Biochemist: An arginine sits on a helix at this site, offering a positive charge, hydrogen bond donors and a long stem to lean against. It belongs to a four helix bundle protein from Spirosoma, possibly one domain of it, and our binder is a nanobody.

The target sequence is MEAHNFRELNVWQLARGLVKDIYGLTARFSASERFGLTSQLRRATVSVPSNIAEGSGRSDKDFVRFLAISLSSAYEVETQLILACDLQFVHQAEVEKLIANVQEIQRMIYGLQRKLTRGFLHSLWLPLPILSRTFGRYGIFLLTSFFFPPN

The starting nanobody is QVQLQESGGGLVQAGGSLRLSCATSTHSFSIDLRAWFRQAPGKEREFVAVLSWSSGSADYANSVKNRFTISRDNAKNTVYLQMNSLKPEDTAVYYCAANPRYRGGEWTDDADNWGQGTQVTVSS

A model of the two together, with the target as the first chain:
């Protein structure tokens, strides 16, 4: 087992940028919301790159587990951005790009999990269609890019 | 700091059209939202339209929906407000703004930067 250099991971770099963007967005929230959704959104967003980094120092099996925590946090970020719109703290126009970026990060985390699991599962003889359905529709596009090498 | 310069105002008869322009300095890349506000004599400044530069999404005040269109020219760093079917109640000084705040379901005039304004007068 070999530790990964998390600073070289594209998904970690994108998650790092997302933290900056979310702090910029939430700094424009009203002061009355500072301890509510602002705090939760910032916490969930920081968790995304943090769990990638922590998992990268562990075995590939443990890394997959930490990537699952990171992915859950990325879904939490997306949900909280939608809630911010629902509560009229932000307008849809302010968050459309951020939501797209969060979804890209989700796809990249899922693709990385599949890459680590596919290497593991080749020795276990599991069918690919079953695995592809476990991680939802967004992961399918990343999987075709990462797990079907060109001839 | 970002500087905003409006142009295109003038006198027009009711039912007519005008296009306002707002040129933005290219030295700040943090300005995503570009907006138009207006202030009629004796009234508070009110929201007209906003455009997200990054997504292209727009929002409009109910009073101008289907008559006004906000658009952009990326090459010129310029935002336009096309105003059609103008009414006397559209008479106001029109201001360009950067990064207005959205609070309680409304675009407020709490914005990062403002232009000098351009007068639009619609005669009956």
């Amino acid at each position: 087992m070999e530790a990964h250099n998390f600073r070289e991971l594209n998904v970690w770099q994108l998650a790092r940028g997302l933290v900056k963007d979310i702090y910029g967005l939430t700094a424009r929230f009203s002061a009355s919301e500072r301890f509510g959704l602002t705090s939760q959104l910032r916490r969930a967003t920081v968790s995304v790159p943090s769990n990638i980094a922590e998992g990268s120092g562990r075995s590939d099996k443990d890394f997959v587990r930490f990537l699952a925590i990171s992915l859950s946090s990325a879904y939490e970020v997306e949900t909280q951005l939608i809630l911010a719109c629902d509560l009229q703290f932000v307008h849809q126009a302010e968050v459309e790009k951020l939501i797209a970026n969060v979804q890209e990060i989700q796809r990249m985390i899922y693709g990385l999990q599949r890459k680590l699991t596919r290497g593991f599962l080749h020795s276990l003889w599991l069918p690919l269609p079953i695995l592809s359905r476990t991680f939802g529709r967004y992961g399918i596009f990343l999987l075709t890019s990462f797990f079907f090498p060109p001839n | 700091q970002v500087q905003l310069q409006e142009s295109g105002g003038g006198l027009v008869q009711a039912g007519g059209s005008l296009r306002l322009s707002c040129a933005t300095s290219t030295h700040s890349f943090s300005i995503d939202l570009r907006a138009w506000f207006r202030q009629a004599p004796g009234k508070e400044r009110e929201f007209v339209a906003v455009l997200s530069w990054s997504s292209g999404s727009a929002d409009y005040a109910n009073s101008v929906k289907n008559r006004f269109t906000i658009s952009r020219d990326n090459a010129k760093n310029t935002v336009y407000l096309q105003m059609n079917s103008l009414k006397p109640e559209d008479t106001a000084v029109y201001y360009c703004a950067a990064n207005p705040r959205y609070r309680g379901g409304e675009w407020t005039d709490d914005a990062d930067n403002w232009g000098q304004g351009t007068q639009v007068t619609v005669s009956s």

Structural biologist: That arginine is the target's R28. Numbering runs sequentially along each chain, with no antibody scheme. All the structures and binding effects we discuss are computed, not measured.

Biochemist: Imagine changing only R to L at position 101, in the binder's CDR3. How does affinity compare?

Structural biologist: Predicted affinity is lower. R101 rests against the target's R28 despite their like charges. Leucine removes that repulsion, but the variant has no reliable docking position, so contacts cannot explain the loss. We keep the starting design.

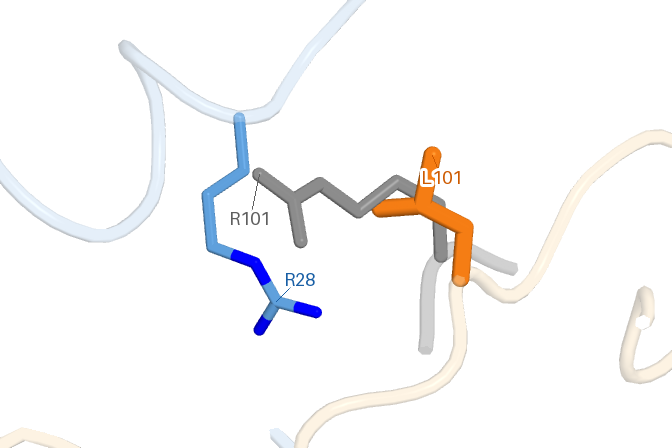
R to L at binder position 101 near target R28, with the old side chain gray, the new one orange and target residues blue. These views use one predicted model apiece and draw its polar contacts as dashes; some don't hold up in repeat predictions, and the text doesn't count them.

Biochemist: True or false: F to N at position 29 with L to V at position 33, both in CDR1, weakens binding.

Structural biologist: False, predicted binding strengthens. The binder's F29 has no consistent partner, whereas N29 makes a backbone hydrogen bond to the target's K97. L33 touches target E94, and the shorter valine touches both A93 and E94. The nanobody shifts, bringing its S30 against target D21 and its I31 against L25 and R28. Neither substitution can take sole credit, and both enter the best design so far.

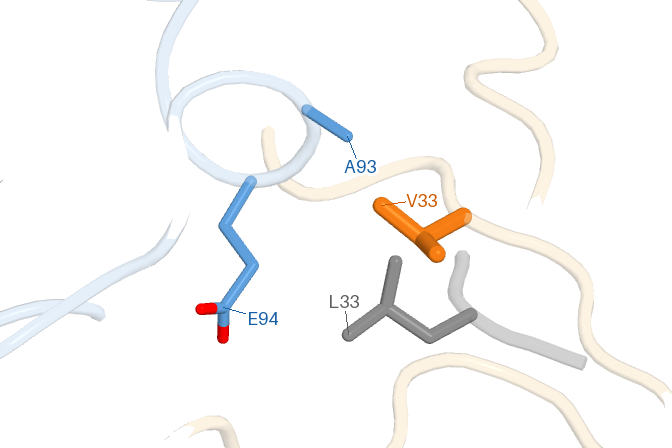
L to V at binder position 33, with target A93 and E94.

Biochemist: Any benefit from D to W at position 59, in CDR2?

Structural biologist: Yes, a predicted benefit. Aspartate hydrogen bonds to the target's H91, while tryptophan lies across H91, Q92 and A93. The binder's W107 also reaches A93. Covering this patch with a broad ring seems worth more than the lost hydrogen bond, and W59 is carried forward.

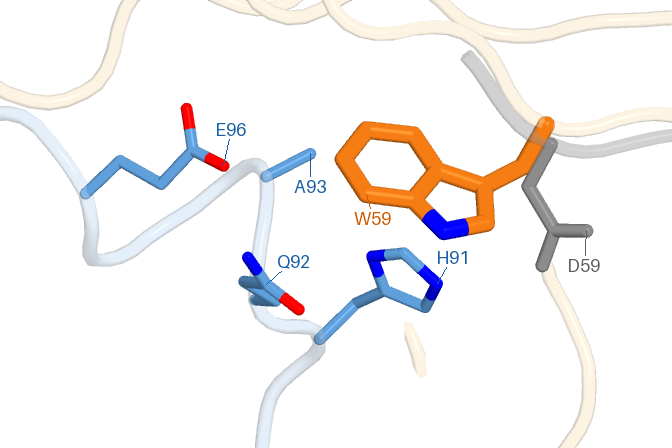
D to W at binder position 59, with target H91, Q92, A93 and E96.

Biochemist: Suppose we change W to Y at position 107, in CDR3. Where does affinity go?

Structural biologist: Far lower, in the prediction. Tryptophan covers the target's H91, A93 and E94. Tyrosine adds a hydrogen bond to E94 but leaves A93, and CDR1 loses packing against target D21, L25 and R28. The larger ring may help seat the whole nanobody, so W107 stays.

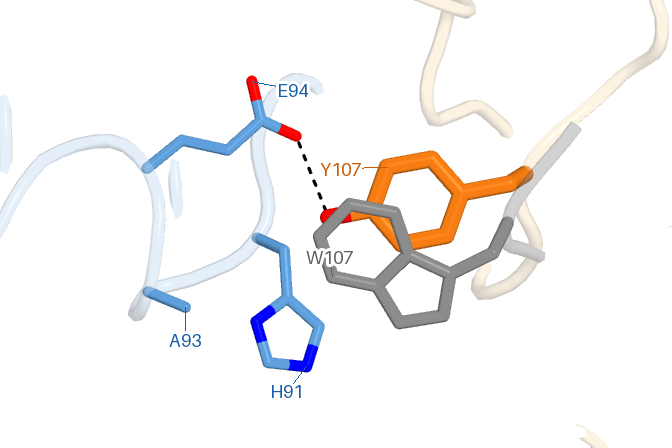
W to Y at binder position 107, with target H91, A93 and E94.

Biochemist: True or false: S to P at position 54, in CDR2, makes a weaker binder.

Structural biologist: False, predicted binding barely shifts. Both residues lean on the target's K97. The loop apparently accepts proline's rigid ring and has little need of the hydroxyl. With no gain, serine remains.

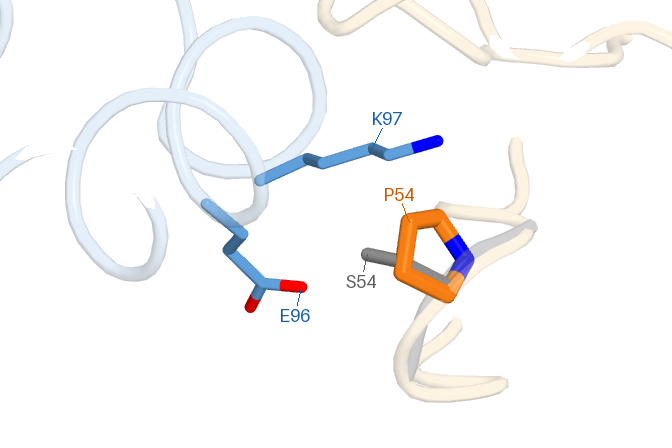
S to P at binder position 54, with target E96 and K97.

Biochemist: Is anything gained from I to S at position 31, in CDR1?

Structural biologist: Yes, a large predicted benefit. Isoleucine packs against the target's L25 and R28. Serine keeps L25, reaches L98, and hydrogen bonds to R28 through both backbone and side chain. The binder's neighboring S30 gains hydrogen bonds to target D21 and N101, although its S52 and N99 lose bonds to E96 and R28. A small polar residue probably lets CDR1 settle closer. This becomes the best design so far.

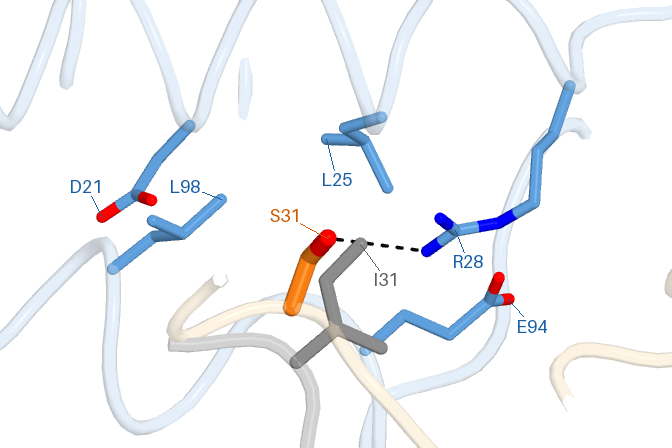
I to S at binder position 31, with target D21, L25, R28, E94 and L98.

Biochemist: Picture S to R at position 28 together with D to Y at position 32, both in CDR1. How does that compare?

Structural biologist: Predicted affinity is much lower. The binder's S28 hydrogen bonds to the target's K20, while arginine there finds no lasting contact. D32 only grazes target R28, and tyrosine packs against L25, R28 and E94. Yet the binder's N29 and S30 lose their hold on D21. Charge repulsion from K20 or crowding by the ring could be responsible, and we keep neither substitution.

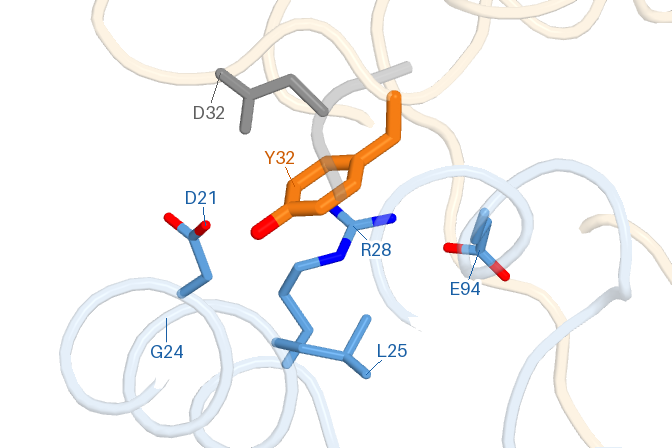
D to Y at binder position 32, with target D21, G24, L25, R28 and E94.

Biochemist: True or false: S to I at position 52 with S to N at position 55, in CDR2, weakens binding.

Structural biologist: True, and by a lot in the prediction. S52 hydrogen bonds to the backbone of target A93. Isoleucine touches A93 and E94 but cannot make that bond. N55 keeps serine's hydrogen bond to target E96 without its packing, and CDR1 loses contacts with A93, L98 and N101. The two effects cannot be separated, and both serines stay.

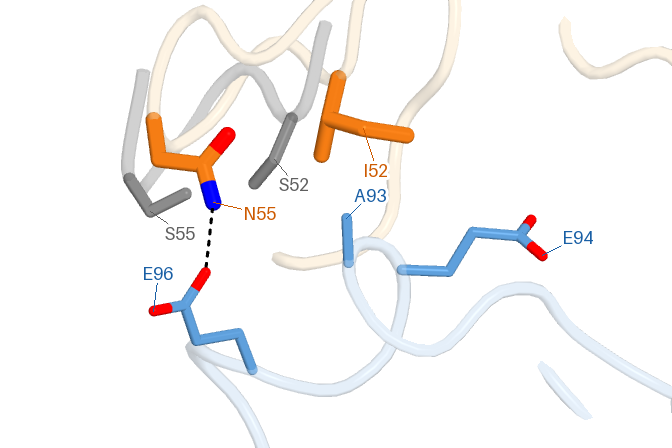
S to I at binder position 52 and S to N at position 55, with target A93, E94 and E96.

Biochemist: Does N to E at position 99, in CDR3, bring any benefit?

Structural biologist: None, it is a major predicted liability. Asparagine packs against the target's R28. Glutamate might seem a natural partner, but it hardly reaches the arginine and forms no salt bridge. CDR1 also loses its contacts with target D21 and picks up new ones with K97. The charge may disturb how the loops sit, so N99 stays.

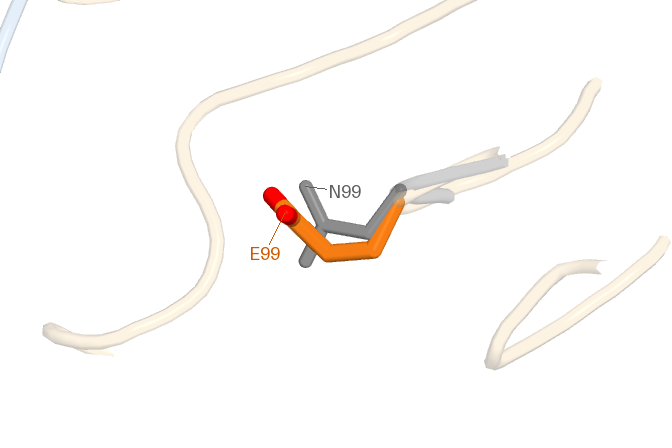
N to E at binder position 99, with the old binder laid onto the new pose and no target residue close enough to draw.

Biochemist: Imagine N to F at position 29 combined with N to D at position 99. What happens to affinity?

Structural biologist: It is predicted to fall sharply. Binder N29 rests on the target's D21, whereas phenylalanine makes a backbone hydrogen bond to K97. D99 only brushes target R28, and the binder's S30 loses its bonds to D21. This resembles the glutamate variant and hints that an acid suits position 99 poorly, though F29 may contribute. Both asparagines remain.

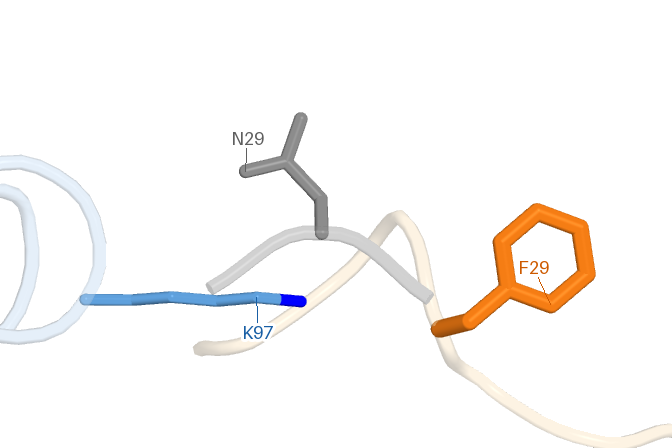
N to F at binder position 29, with target K97 and the old binder laid onto the new pose.

Biochemist: True or false: Y to F at position 102, in CDR3, costs binding strength.

Structural biologist: False, the predicted strength is about the same. Either ring lies against the target's loop residues Q88, V90 and H91, suggesting that the hydroxyl adds little. Tyrosine is retained.

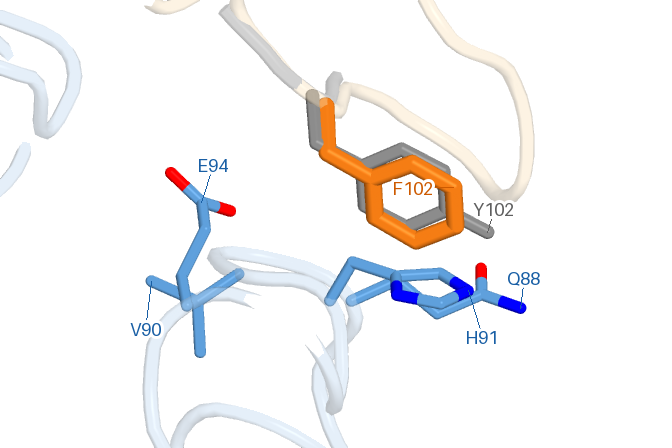
Y to F at binder position 102, with target Q88, V90, H91 and E94.

Biochemist: Any benefit from V to Q at position 33?

Structural biologist: No, it carries a heavy predicted penalty. Valine fits against the target's A93 and E94. Glutamine hydrogen bonds to E94 but gives up A93, and the binder's W107 loses its contact with E94. A long polar side chain may disrupt the packing here, so we keep valine.

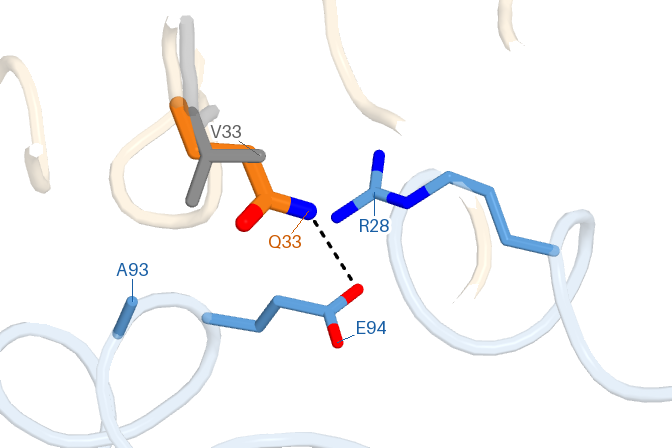
V to Q at binder position 33, with target R28, A93 and E94.

Biochemist: Consider a variant with only S to R at the binder's position 30. How does its affinity compare?

Structural biologist: It is predicted to be comparable. Serine hydrogen bonds to the target's D21 and N101 and touches K97. Arginine preserves the backbone bond to D21 and forms a salt bridge with it, but drops N101 and K97. The trade looks even, and serine stays.

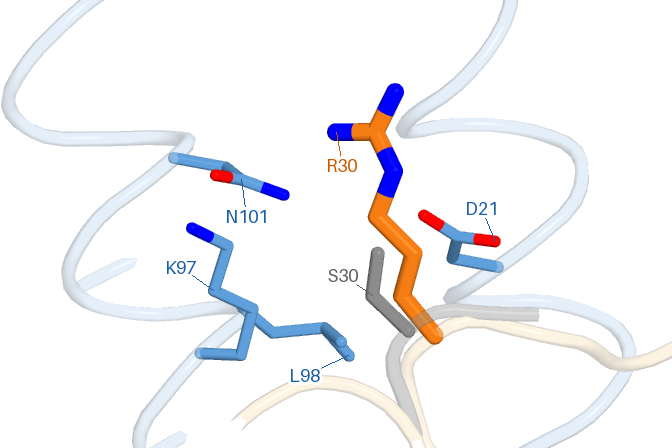
S to R at binder position 30, with target D21, K97, L98 and N101.

Biochemist: True or false: S to T at position 52 weakens binding.

Structural biologist: True, predicted binding is weaker. Threonine keeps the hydrogen bond to the backbone of target A93 and adds one to E96. However, its packing moves from A93 to E96, where the binder's S55 loses its own. As with isoleucine, a branched side chain may crowd this spot. S52 remains.

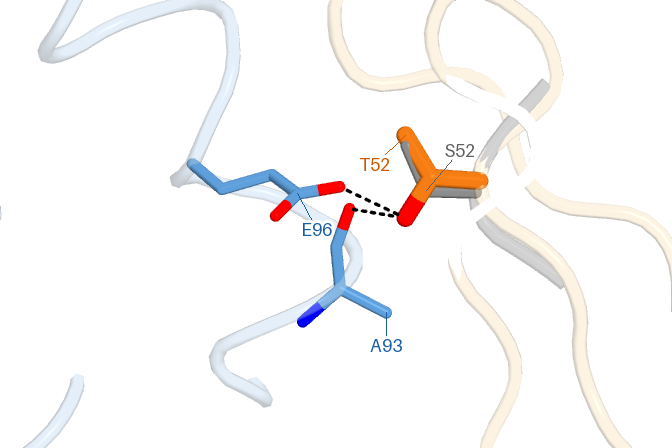
S to T at binder position 52, with target A93 and E96.

Biochemist: Is there a benefit from S to F at position 31?

Structural biologist: None, the predicted loss is large. Serine contacts the target's L25, R28 and L98, while phenylalanine holds on to nothing consistently. The nanobody shifts, and its N29 and S30 let go of D21. The ring is probably too bulky, which fits serine also outperforming isoleucine. We keep S31.

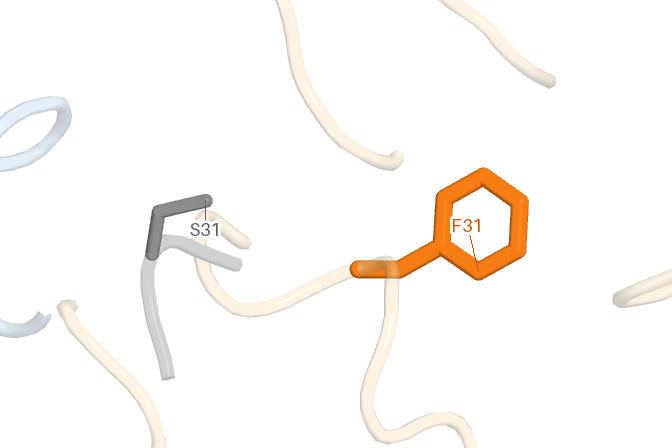
S to F at binder position 31, with the old binder laid onto the new pose and no target residue close enough to draw.

Biochemist: Which design is best overall?

Structural biologist: The one combining F to N at position 29, I to S at 31, L to V at 33 and D to W at 59. Its modelled interface is confident, and it is predicted to bind far better than the starting nanobody.

Its sequence is QVQLQESGGGLVQAGGSLRLSCATSTHSNSSDVRAWFRQAPGKEREFVAVLSWSSGSAWYANSVKNRFTISRDNAKNTVYLQMNSLKPEDTAVYYCAANPRYRGGEWTDDADNWGQGTQVTVSS

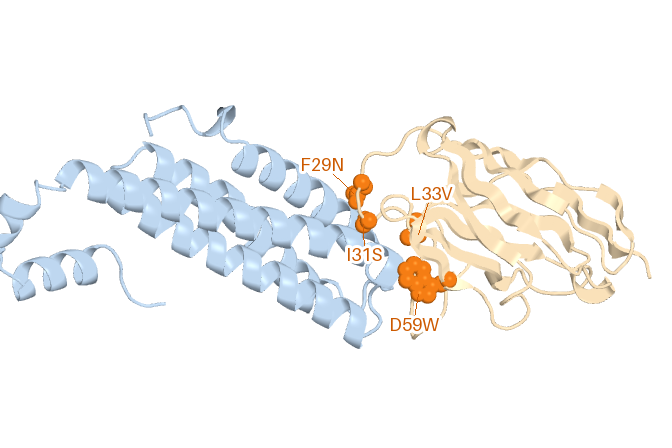
The whole final complex, with the target pale blue, the binder pale orange and side chains that differ from the start as orange spheres.

Biochemist: So what does this target want from a binder?

Structural biologist: The predictions favor a close, polar CDR1, with a small serine at 31 against the target's L25, R28 and L98, and residues 29 and 30 holding D21. Around target H91, A93 and E94, they favor tryptophans at binder positions 59 and 107 and a compact nonpolar residue at 33. Serine at 52 suits the backbone of A93, while N99 and R101 are worth keeping beside R28. There is latitude for arginine at 30, proline at 54 and phenylalanine at 102.

They argue against bulk at 31, branching at 52, glutamine at 33, a smaller ring at 107 and an acid at 99. A new hydrogen bond or an appealing charge is no sure gain, especially when CDR1 loses its hold on the target's D21.